How does an antibody grip a surface that is greasy and charged at once? The site considered here, on a phage tail protein, is built mostly from strands and mixes leucines, a valine and aromatic rings with arginines and other polar residues. Covering nonpolar groups is generally favorable, but polar groups that lose their water need partners in exchange. All structures here are computer models, and every effect on binding is predicted from them rather than measured.

The target sequence is: MKGLPQLNRRLVLEEPQRAGDGSGGFAESWVALGTLWAEVRPGAGRERAGEFATLSRVPYRITVRGAPEGAASRPRPEQRFREGARLFRILAVAERDAAAQYLICFAEEEVGA

The starting antibody Fv is: VH: QVQLQESGPGLVKPSETLSLTCTVSGFSMSNNDLHWVRQAPGKGLEWLGVIEPDRNTYYNTPFTSRLTISVDTSKNQFSLKLSSVTAADTAVYYCARWDFLDNVHWGQGTLVTVSS VL: EIVLTQSPDFQSVTPKEKVTITCRASQSIETSLHWYQQKPDQSPKLLIKHASILLSGIPSRFSGSGSGTDFTLTINSLEAEDAATYYCQQYKTHKWTFGQGTKLEIK

Folding the sequences together gives this model.
């Protein structure tokens, strides 16, 4: 029997916006879309690889309530979650259960040196 | 259009249970956080509790033994029950909805007086 | 529990003056703070969300600032209709708390 996720973290869902920087490159900026309650857990794959791969990127599994495809509240790849100064870039989104009551967002936190 | 409206008895006797219903329209109850807030006459706003789409509830600490918040999606209603009331529970009671954009939509409020 | 303390509790103000109301949180709430206006016998009205975002339809004389523990609501050039009680509210956690309120009166 599956336990309910403990959605005890308040995360801001953000979407990237690209603008030219005047030199042929692009600068990214981020727009807040809204706020979600989430469960945040370390990701299994990265934590097993270990030690020297890179300490600057840490995998996470972030569980949120389900939302219909196309809804603004449904996280998508290339968006990110913000929790204060912490940033979690979303890499993939999957349904947690057959009824799609919850979504798992596979994400990475960039940890500064 | 989002609407919330409180209903229930305006007078409740001490030691009895205060029971209120909030009827909602213009949004799905299964996708929103639903709050109760009260305001005693001449006083500030006091948060009571919330019921969330997965039926999780959180109650303000002084009320944990007396307060129950529940939902009936078939009637577009959510409810508050507060047991063992005293005169200190006399207040205007508001229901409120919190959405993804961090907007809050309030009902008009209903006055409940606790008096013998 | 996150406690919000407003200052002042009461202020009597001449029209056209600048009014500043502060809200201090007992611990960091980042920018998870709302400001409300409440007139007698009315429901609270949301003015500013997320500490600084003015809602559509709210006059531009209202503004909000701050993050962490110290927040400010400012009314530039007060109007008579701004006589009301103002509340801050945190939503950092599932459990809300409100400031005790600041009542503004017009001289």
């Amino acid at each position: 029997m599956k336990g309910l996720p403990q959605l005890n973290r308040r995360l801001v869902l953000e979407e990237p916006q690209r603008a030219g920087d005047g030199s042929g490159g692009f600068a990214e900026s981020w727009v807040a879309l809204g706020t979600l309650w989430a469960e945040v857990r370390p990701g299994a794959g990265r934590e097993r690889a270990g030690e020297f791969a890179t300490l600057s990127r840490v995998p996470y599994r972030i569980t949120v309530r389900g939302a219909p495809e196309g809804a603004a509240s449904r996280p998508r790849p290339e968006q990110r979650f913000r929790e204060g100064a912490r940033l979690f870039r979303i890499l993939a989104v999957a349904e947690r259960d057959a009824a799609a009551q919850y979504l798992i967002c596979f994400a990475e936190e960039e940890v500064g040196a | 259009q989002v609407q919330l409206q409180e209903s229930g008895p305006g007078l409740v006797k001490p030691s009895e249970t205060l029971s209120l219903t909030c009827t909602v329209s213009g949004f799905s109850m299964s996708n929103n956080d639903l709050h109760w807030v009260r305001q005693a006459p001449g006083k500030g706003l006091e948060w009571l509790g919330v019921i969330e789409p997965d039926r999780n509830t959180y109650y303000n600490t002084p009320f944990t033994s007396r307060l129950t918040i529940s939902v009936d999606t078939s009637k577009n209603q959510f409810s508050l029950k507060l047991s063992s009331v005293t005169a200190a529970d006399t207040a205007v009671y508001y229901c409120a909805r919190w959405d993804f954009l961090d907007n809050v939509h309030w009902g008009q409020g209903t006055l409940v007086t606790v008096s013998s | 529990e996150i406690v919000l303390t407003q200052s002042p509790d009461f202020q009597s103000v001449t029209p056209k003056e600048k009014v500043t109301i502060t809200c201090r949180a007992s611990q960091s709430i980042e920018t998870s703070l709302h400001w409300y206006q409440q007139k007698p016998d009315q429901s609270p009205k949301l003015l500013i969300k997320h500490a600084s975002i003015l809602l559509s339809g709210i006059p531009s004389r209202f503004s909000g600032s701050g993050s962490g523990t110290d927040f400010t609501l400012t009314i530039n050039s007060l109007e008579a209709e701004d006589a009301a009680t103002y509340y801050c509210q945190q939503y950092k956690t599932h459990k809300w708390t409100f400031g005790q309120g600041t009542k503004l009166e017009i001289k």

The prefixes H: and L: mark the binder's heavy and light chains, and residues without a prefix belong to the target. Numbering runs sequentially along each chain. Each mutant is made from, and compared with, the current lead, which at first is the starting design.

Problem: The starting design has no reliably modelled position on the target, so its contacts are unknown. What happens with L:E30R in CDR-L1 together with L:H94Y in CDR-L3?

Solution: The mutant ranks lower and is set aside. It cannot be placed reliably either, so no contacts explain the result, and we cannot separate the charge reversal from the change of ring.

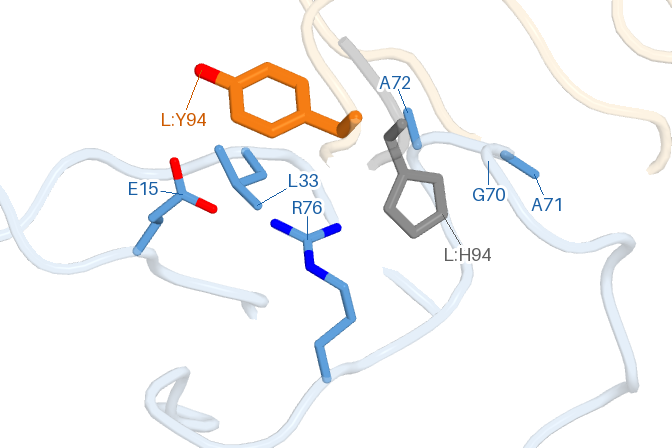
L:H94Y, with the old binder laid onto the new pose, shows the old side chain in gray, the new one in orange, and target residues E15, L33, G70, A71, A72 and R76 in blue. Here and below, any dashes link polar atoms that lie close in one sampled model; the text goes by what most predictions agree on, which may be fewer bonds.

Problem: H:F100A cuts a CDR-H3 phenylalanine, whose partners are likewise uncertain, down to a methyl group. How does the design respond?

Solution: The mutation is predicted to weaken binding, and the phenylalanine stays. The ring seems to contribute something, although without a trustworthy pose we cannot say what.

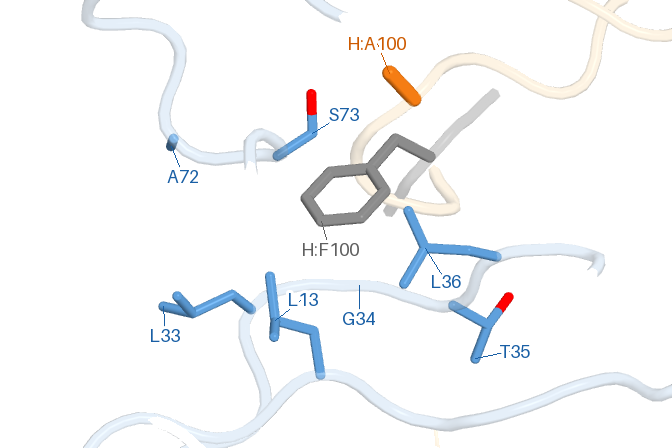
H:F100A is shown with target residues L13, L33, G34, T35, L36, A72 and S73.

Problem: L:H94R exchanges the CDR-L3 histidine, still without known contacts, for a long, positively charged side chain. Which way does the ranking move?

Solution: It moves higher, and this mutant becomes the current lead. L:R94 hydrogen-bonds to the backbone of L7 and lies against W37. Arginine offers reach, hydrogen-bond donors and a flat end suited to aromatic neighbors, which plausibly outweigh the cost of sitting near the positive R65.

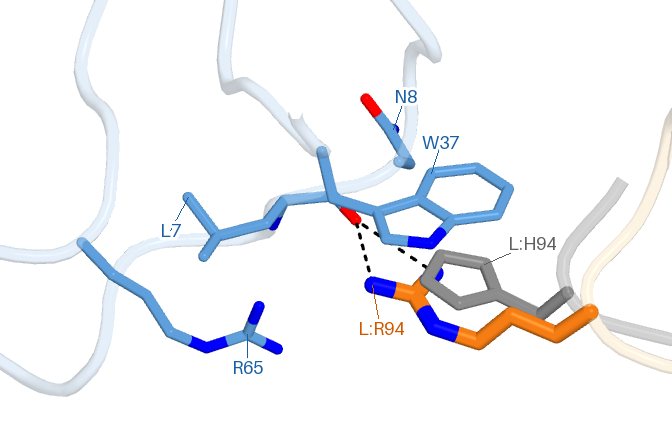
L:H94R is shown with target residues L7, N8, W37 and R65.

Problem: In CDR-L1, L:S32 only grazes R10. What follows from L:S32F?

Solution: The modelled interaction gets stronger, and the mutation is carried forward. The new ring rests against R10, V12 and T35, while L:Y91 gains a backbone hydrogen bond to R10. Phenylalanine probably fills space over these strands that serine is too small to occupy.

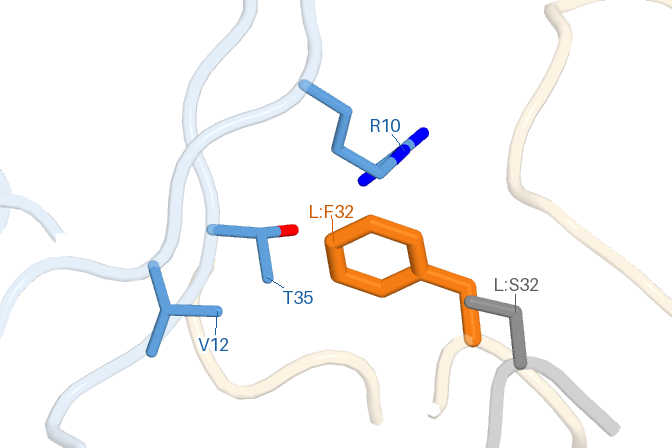
L:S32F appears beside target residues R10, V12 and T35.

Problem: In the current lead, H:F100 nestles among L13, L33, G34, T35, L36, A72 and S73, and its backbone hydrogen-bonds to that of T35. L:F32 covers R10, V12 and T35. What do H:F100V and L:F32S do together?

Solution: The pair is predicted to be very harmful and is dropped. H:V100 reaches only G34, and L:S32 makes no consistent contact. Losing so much packing is the likely cause. Serine has already ranked below phenylalanine at L:32, but this mutant does not reveal how the damage divides.

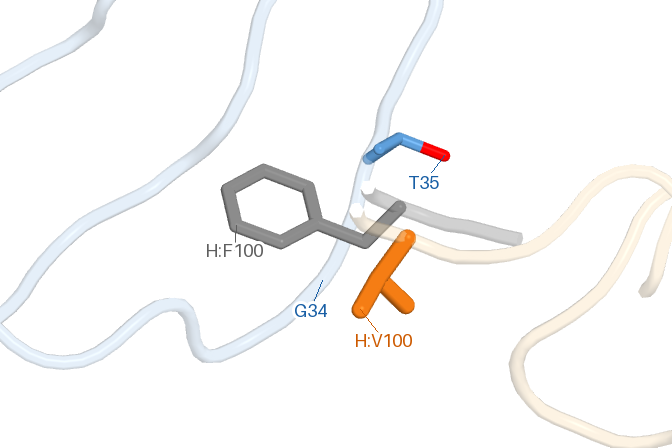
H:F100V is shown with target residues G34 and T35, with the old binder laid onto the new pose.

Problem: L:R94 bonds to the L7 backbone and leans on W37, with the like-charged R65 nearby. What should we expect from L:R94W?

Solution: The mutant ranks far lower, so arginine remains. Tryptophan keeps the L7 and W37 contacts, and H:D54 even gains a hydrogen bond to Y102, but H:D102 loses its salt bridge with R10. The local contacts do not explain so large a fall. Perhaps the rigid indole disturbs the fit elsewhere.

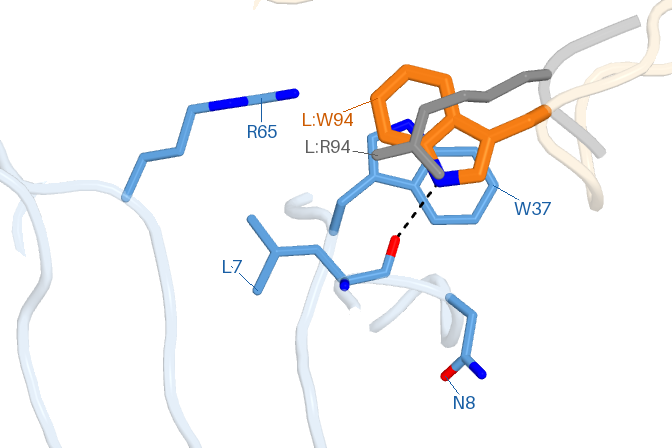
L:R94W appears with target residues L7, N8, W37 and R65.

Problem: In CDR-H2, H:E52 forms a salt bridge with R65. How does H:E52W fare?

Solution: It is predicted to weaken binding greatly and is not kept. The indole presses against L7 and W37, but the salt bridge disappears, as does the backbone bond between H:F100 and T35. Separating L:R94 from R65 does not compensate. A bulky neutral residue here probably both deprives R65 of a nearby acid and crowds the interface.

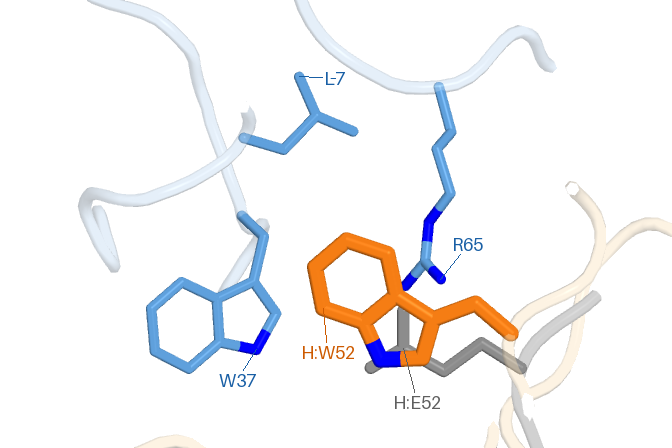
H:E52W is drawn with target residues L7, W37 and R65.

Problem: H:F100 occupies the patch around L13, L33 to L36, A72 and S73, while L:R94 meets L7 and W37. H:F100I and L:R94K preserve hydrophobicity and charge, respectively. What is their joint effect?

Solution: The modelled interaction gets much weaker, and the current lead stands. L:K94 reproduces the arginine's contacts, whereas H:I100 touches only S73 and lacks the T35 backbone bond. Suspicion falls on the branched isoleucine as a poor substitute for a flat ring, though neither mutation is tested alone.

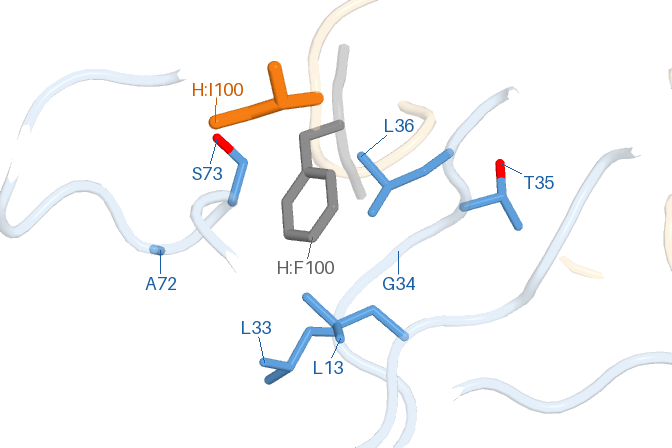
H:F100I is drawn with target residues L13, L33 to L36, A72 and S73.

Problem: L:K92, in CDR-L3, brushes R10 and W37. What does L:K92Y do?

Solution: The ranking is about the same, and lysine is retained. Tyrosine makes equally faint contact with those residues. Elsewhere, L:Y91 shifts its packing from R10 to T35, and both the H:F100 backbone bond to T35 and the H:D102 salt bridge with R10 vanish. Those losses carry no evident net cost here, which cautions against blaming earlier falls on either bond alone.

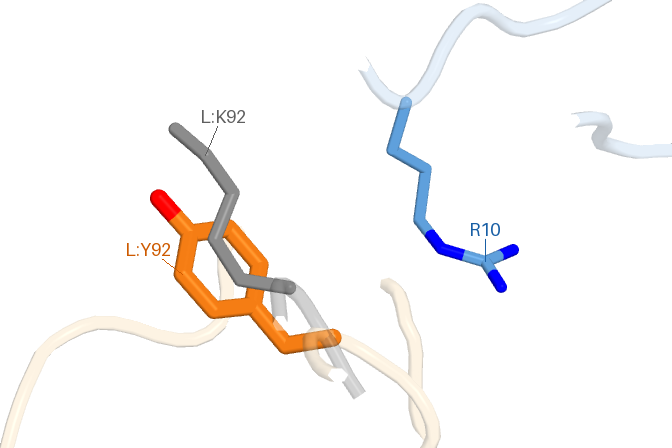
L:K92Y is shown beside target residue R10.

Problem: H:E52 pairs with R65, and H:W98 in CDR-H3 scarcely reaches R10. What comes of combining H:E52D with H:W98E?

Solution: The combination is predicted to strengthen binding and becomes the current lead. H:E98 forms a salt bridge with R10, while the shorter H:D52 gives up its bridge and merely skims R65. New hydrogen bonds join H:D33 to W37 and H:D54 to Y102, and L:E30 settles against G84, although L:F32 loses touch with T35. Better polar pairing across the site may explain the gain, but neither mutation can claim it alone.

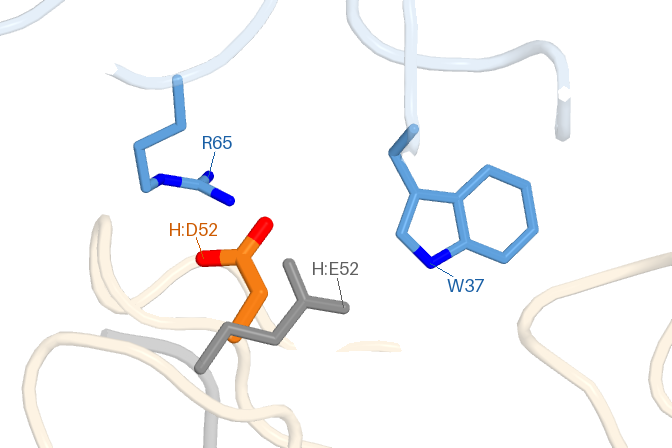
H:E52D is shown with target residues W37 and R65.

Problem: H:P53 in CDR-H2 rests on R65, and H:F100 still has its broad patch and its backbone bond to T35. Where do H:P53L and H:F100V leave the design?

Solution: They leave it ranked lower, and neither is adopted. The binder shifts, with H:L53 hardly meeting R65 and H:V100 contacting only S73. H:L101 now lies against L33 and A72, and H:D102 against G34, while L:E30 loses its packing with G84 and L:R94 moves away from R65. The neighbors apparently cannot replace the ring, though losing proline's rigidity may also matter.

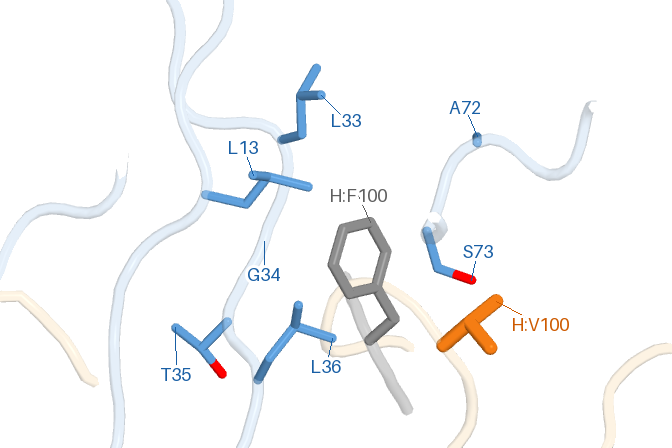
H:F100V appears with target residues L13, L33 to L36, A72 and S73.

Problem: H:N31, in CDR-H1, has no persistent partner on the target. What is the effect of adding a negative charge through H:N31E?

Solution: The mutation is predicted to be harmless but brings no clear gain, so the current lead is unchanged. Glutamate finds no lasting partner either, presumably because this position is too far from the target's arginines.

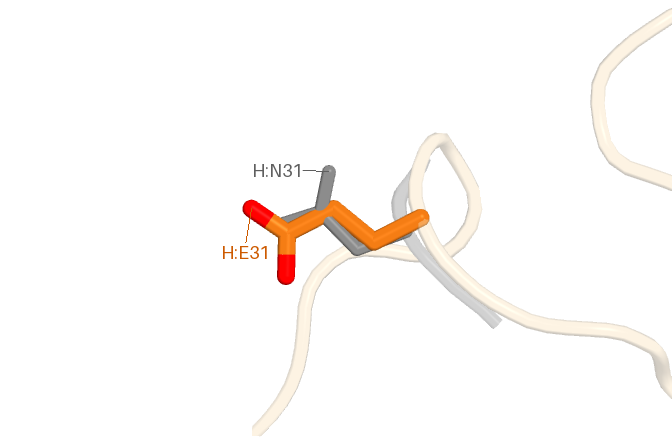
H:N31E is shown with no target residue close enough to be drawn.

Problem: H:D52 lightly touches R65, while H:D102 in CDR-H3 sits against T35 and hydrogen-bonds to it. What if both become neutral amides, through H:D52Q and H:D102Q?

Solution: The modelled interaction gets weaker, so both aspartates stay. H:Q52 only grazes W37 and R65, and H:Q102 remains against T35 without the hydrogen bond. H:D54 also loses its bond to Y102, and L:R94 is no longer near R65. Lost hydrogen bonds and less negative charge facing the arginines are plausible causes, with each mutation's share unknown.

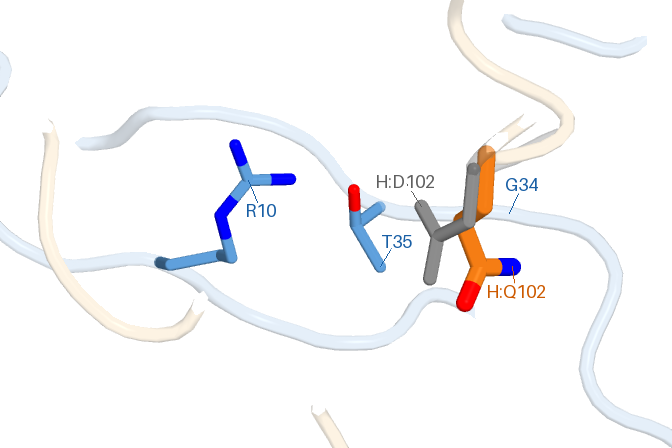
H:D102Q is drawn with target residues R10, G34 and T35.

Problem: H:E98 makes a salt bridge with R10. H:E98D shortens the side chain by one methylene. How does the mutant compare?

Solution: It ranks about level, and glutamate is kept. Aspartate makes the same bridge, suggesting that the flexible R10 can accommodate either length.

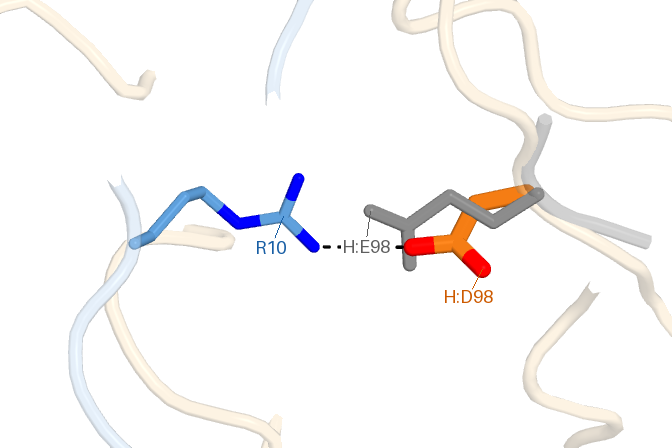
H:E98D appears beside target residue R10.

Problem: H:D54, in CDR-H2, has a salt bridge with R65 and a hydrogen bond to Y102. What results from H:D54W?

Solution: This mutation is predicted to be very harmful and is left behind. Tryptophan spreads over R65, Q101 and Y102 but makes neither polar interaction. H:D33 picks up a salt bridge with R65, and L:E30 no longer lies against G84. Aromatic bulk seems a poor trade for a well-placed carboxylate here.

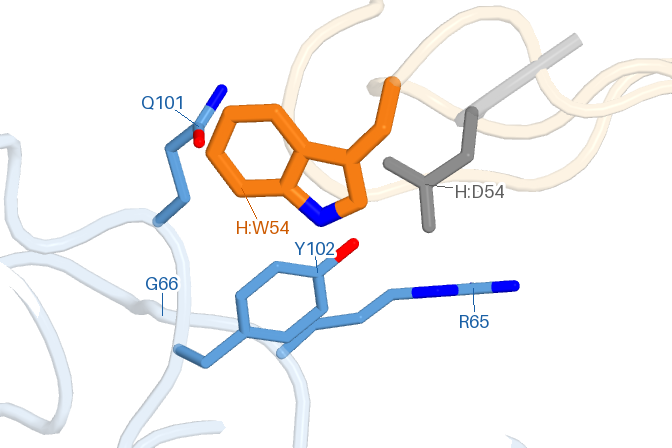
H:D54W is shown with target residues R65, G66, Q101 and Y102.

Problem: H:E98 pairs with R10, and nearby H:L101 just skirts L33 and G34. What do H:E98V and H:L101R do together?

Solution: Predicted binding is essentially unchanged, and the current lead holds. H:V98 has no stable contact, and H:R101 only brushes L33, G34 and A72. The contacts do not explain why losing the salt bridge costs so little. Either that bridge is worth less than it looks, or the arginine compensates in some unseen way.

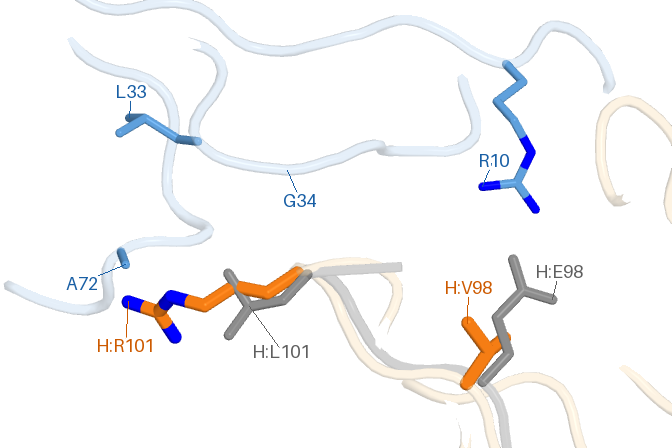
H:L101R and H:E98V are shown with target residues R10, L33, G34 and A72.

The highest-ranked design of the series carries L:H94R, L:S32F, H:E52D and H:W98E. It ranks far above the start, and its interface is modelled with confidence.

Its sequence is: VH: QVQLQESGPGLVKPSETLSLTCTVSGFSMSNNDLHWVRQAPGKGLEWLGVIDPDRNTYYNTPFTSRLTISVDTSKNQFSLKLSSVTAADTAVYYCAREDFLDNVHWGQGTLVTVSS VL: EIVLTQSPDFQSVTPKEKVTITCRASQSIETFLHWYQQKPDQSPKLLIKHASILLSGIPSRFSGSGSGTDFTLTINSLEAEDAATYYCQQYKTRKWTFGQGTKLEIK

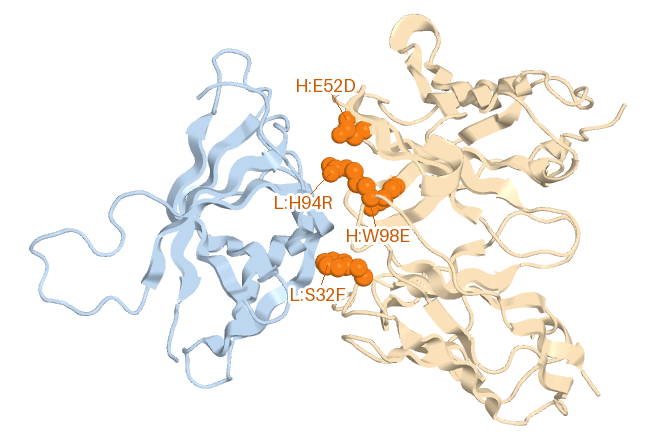
The whole final complex is shown with the target in pale blue, the binder in pale orange, and the side chains that differ from the start as orange spheres.

What, then, does this target want? The predictions favor phenylalanine at H:100, covering the patch formed by L13, L33 to L36, A72 and S73. Every mutant with a smaller aliphatic residue there ranks lower, although only alanine is tried alone. They also favor phenylalanine at L:32, over R10 and V12, and arginine at L:94, reaching W37 and the L7 backbone. Arginine outranks histidine and tryptophan there, while lysine remains unresolved. H:D33, H:P53, L:E30, L:H50 and L:Y91 supply supporting contacts.

Near R65 and Y102 the predictions favor small acids, most clearly aspartate at H:54. Aspartates at H:52 and, facing T35, at H:102 are supported by paired mutations only. Either acid suits H:98, though its bridge to R10 may be dispensable, and the changes tried at H:31, H:101 and L:92 make little difference. The things to avoid are shrinking either phenylalanine and placing tryptophan at H:52, H:54 or L:94, where it touches the target yet is predicted to weaken binding greatly.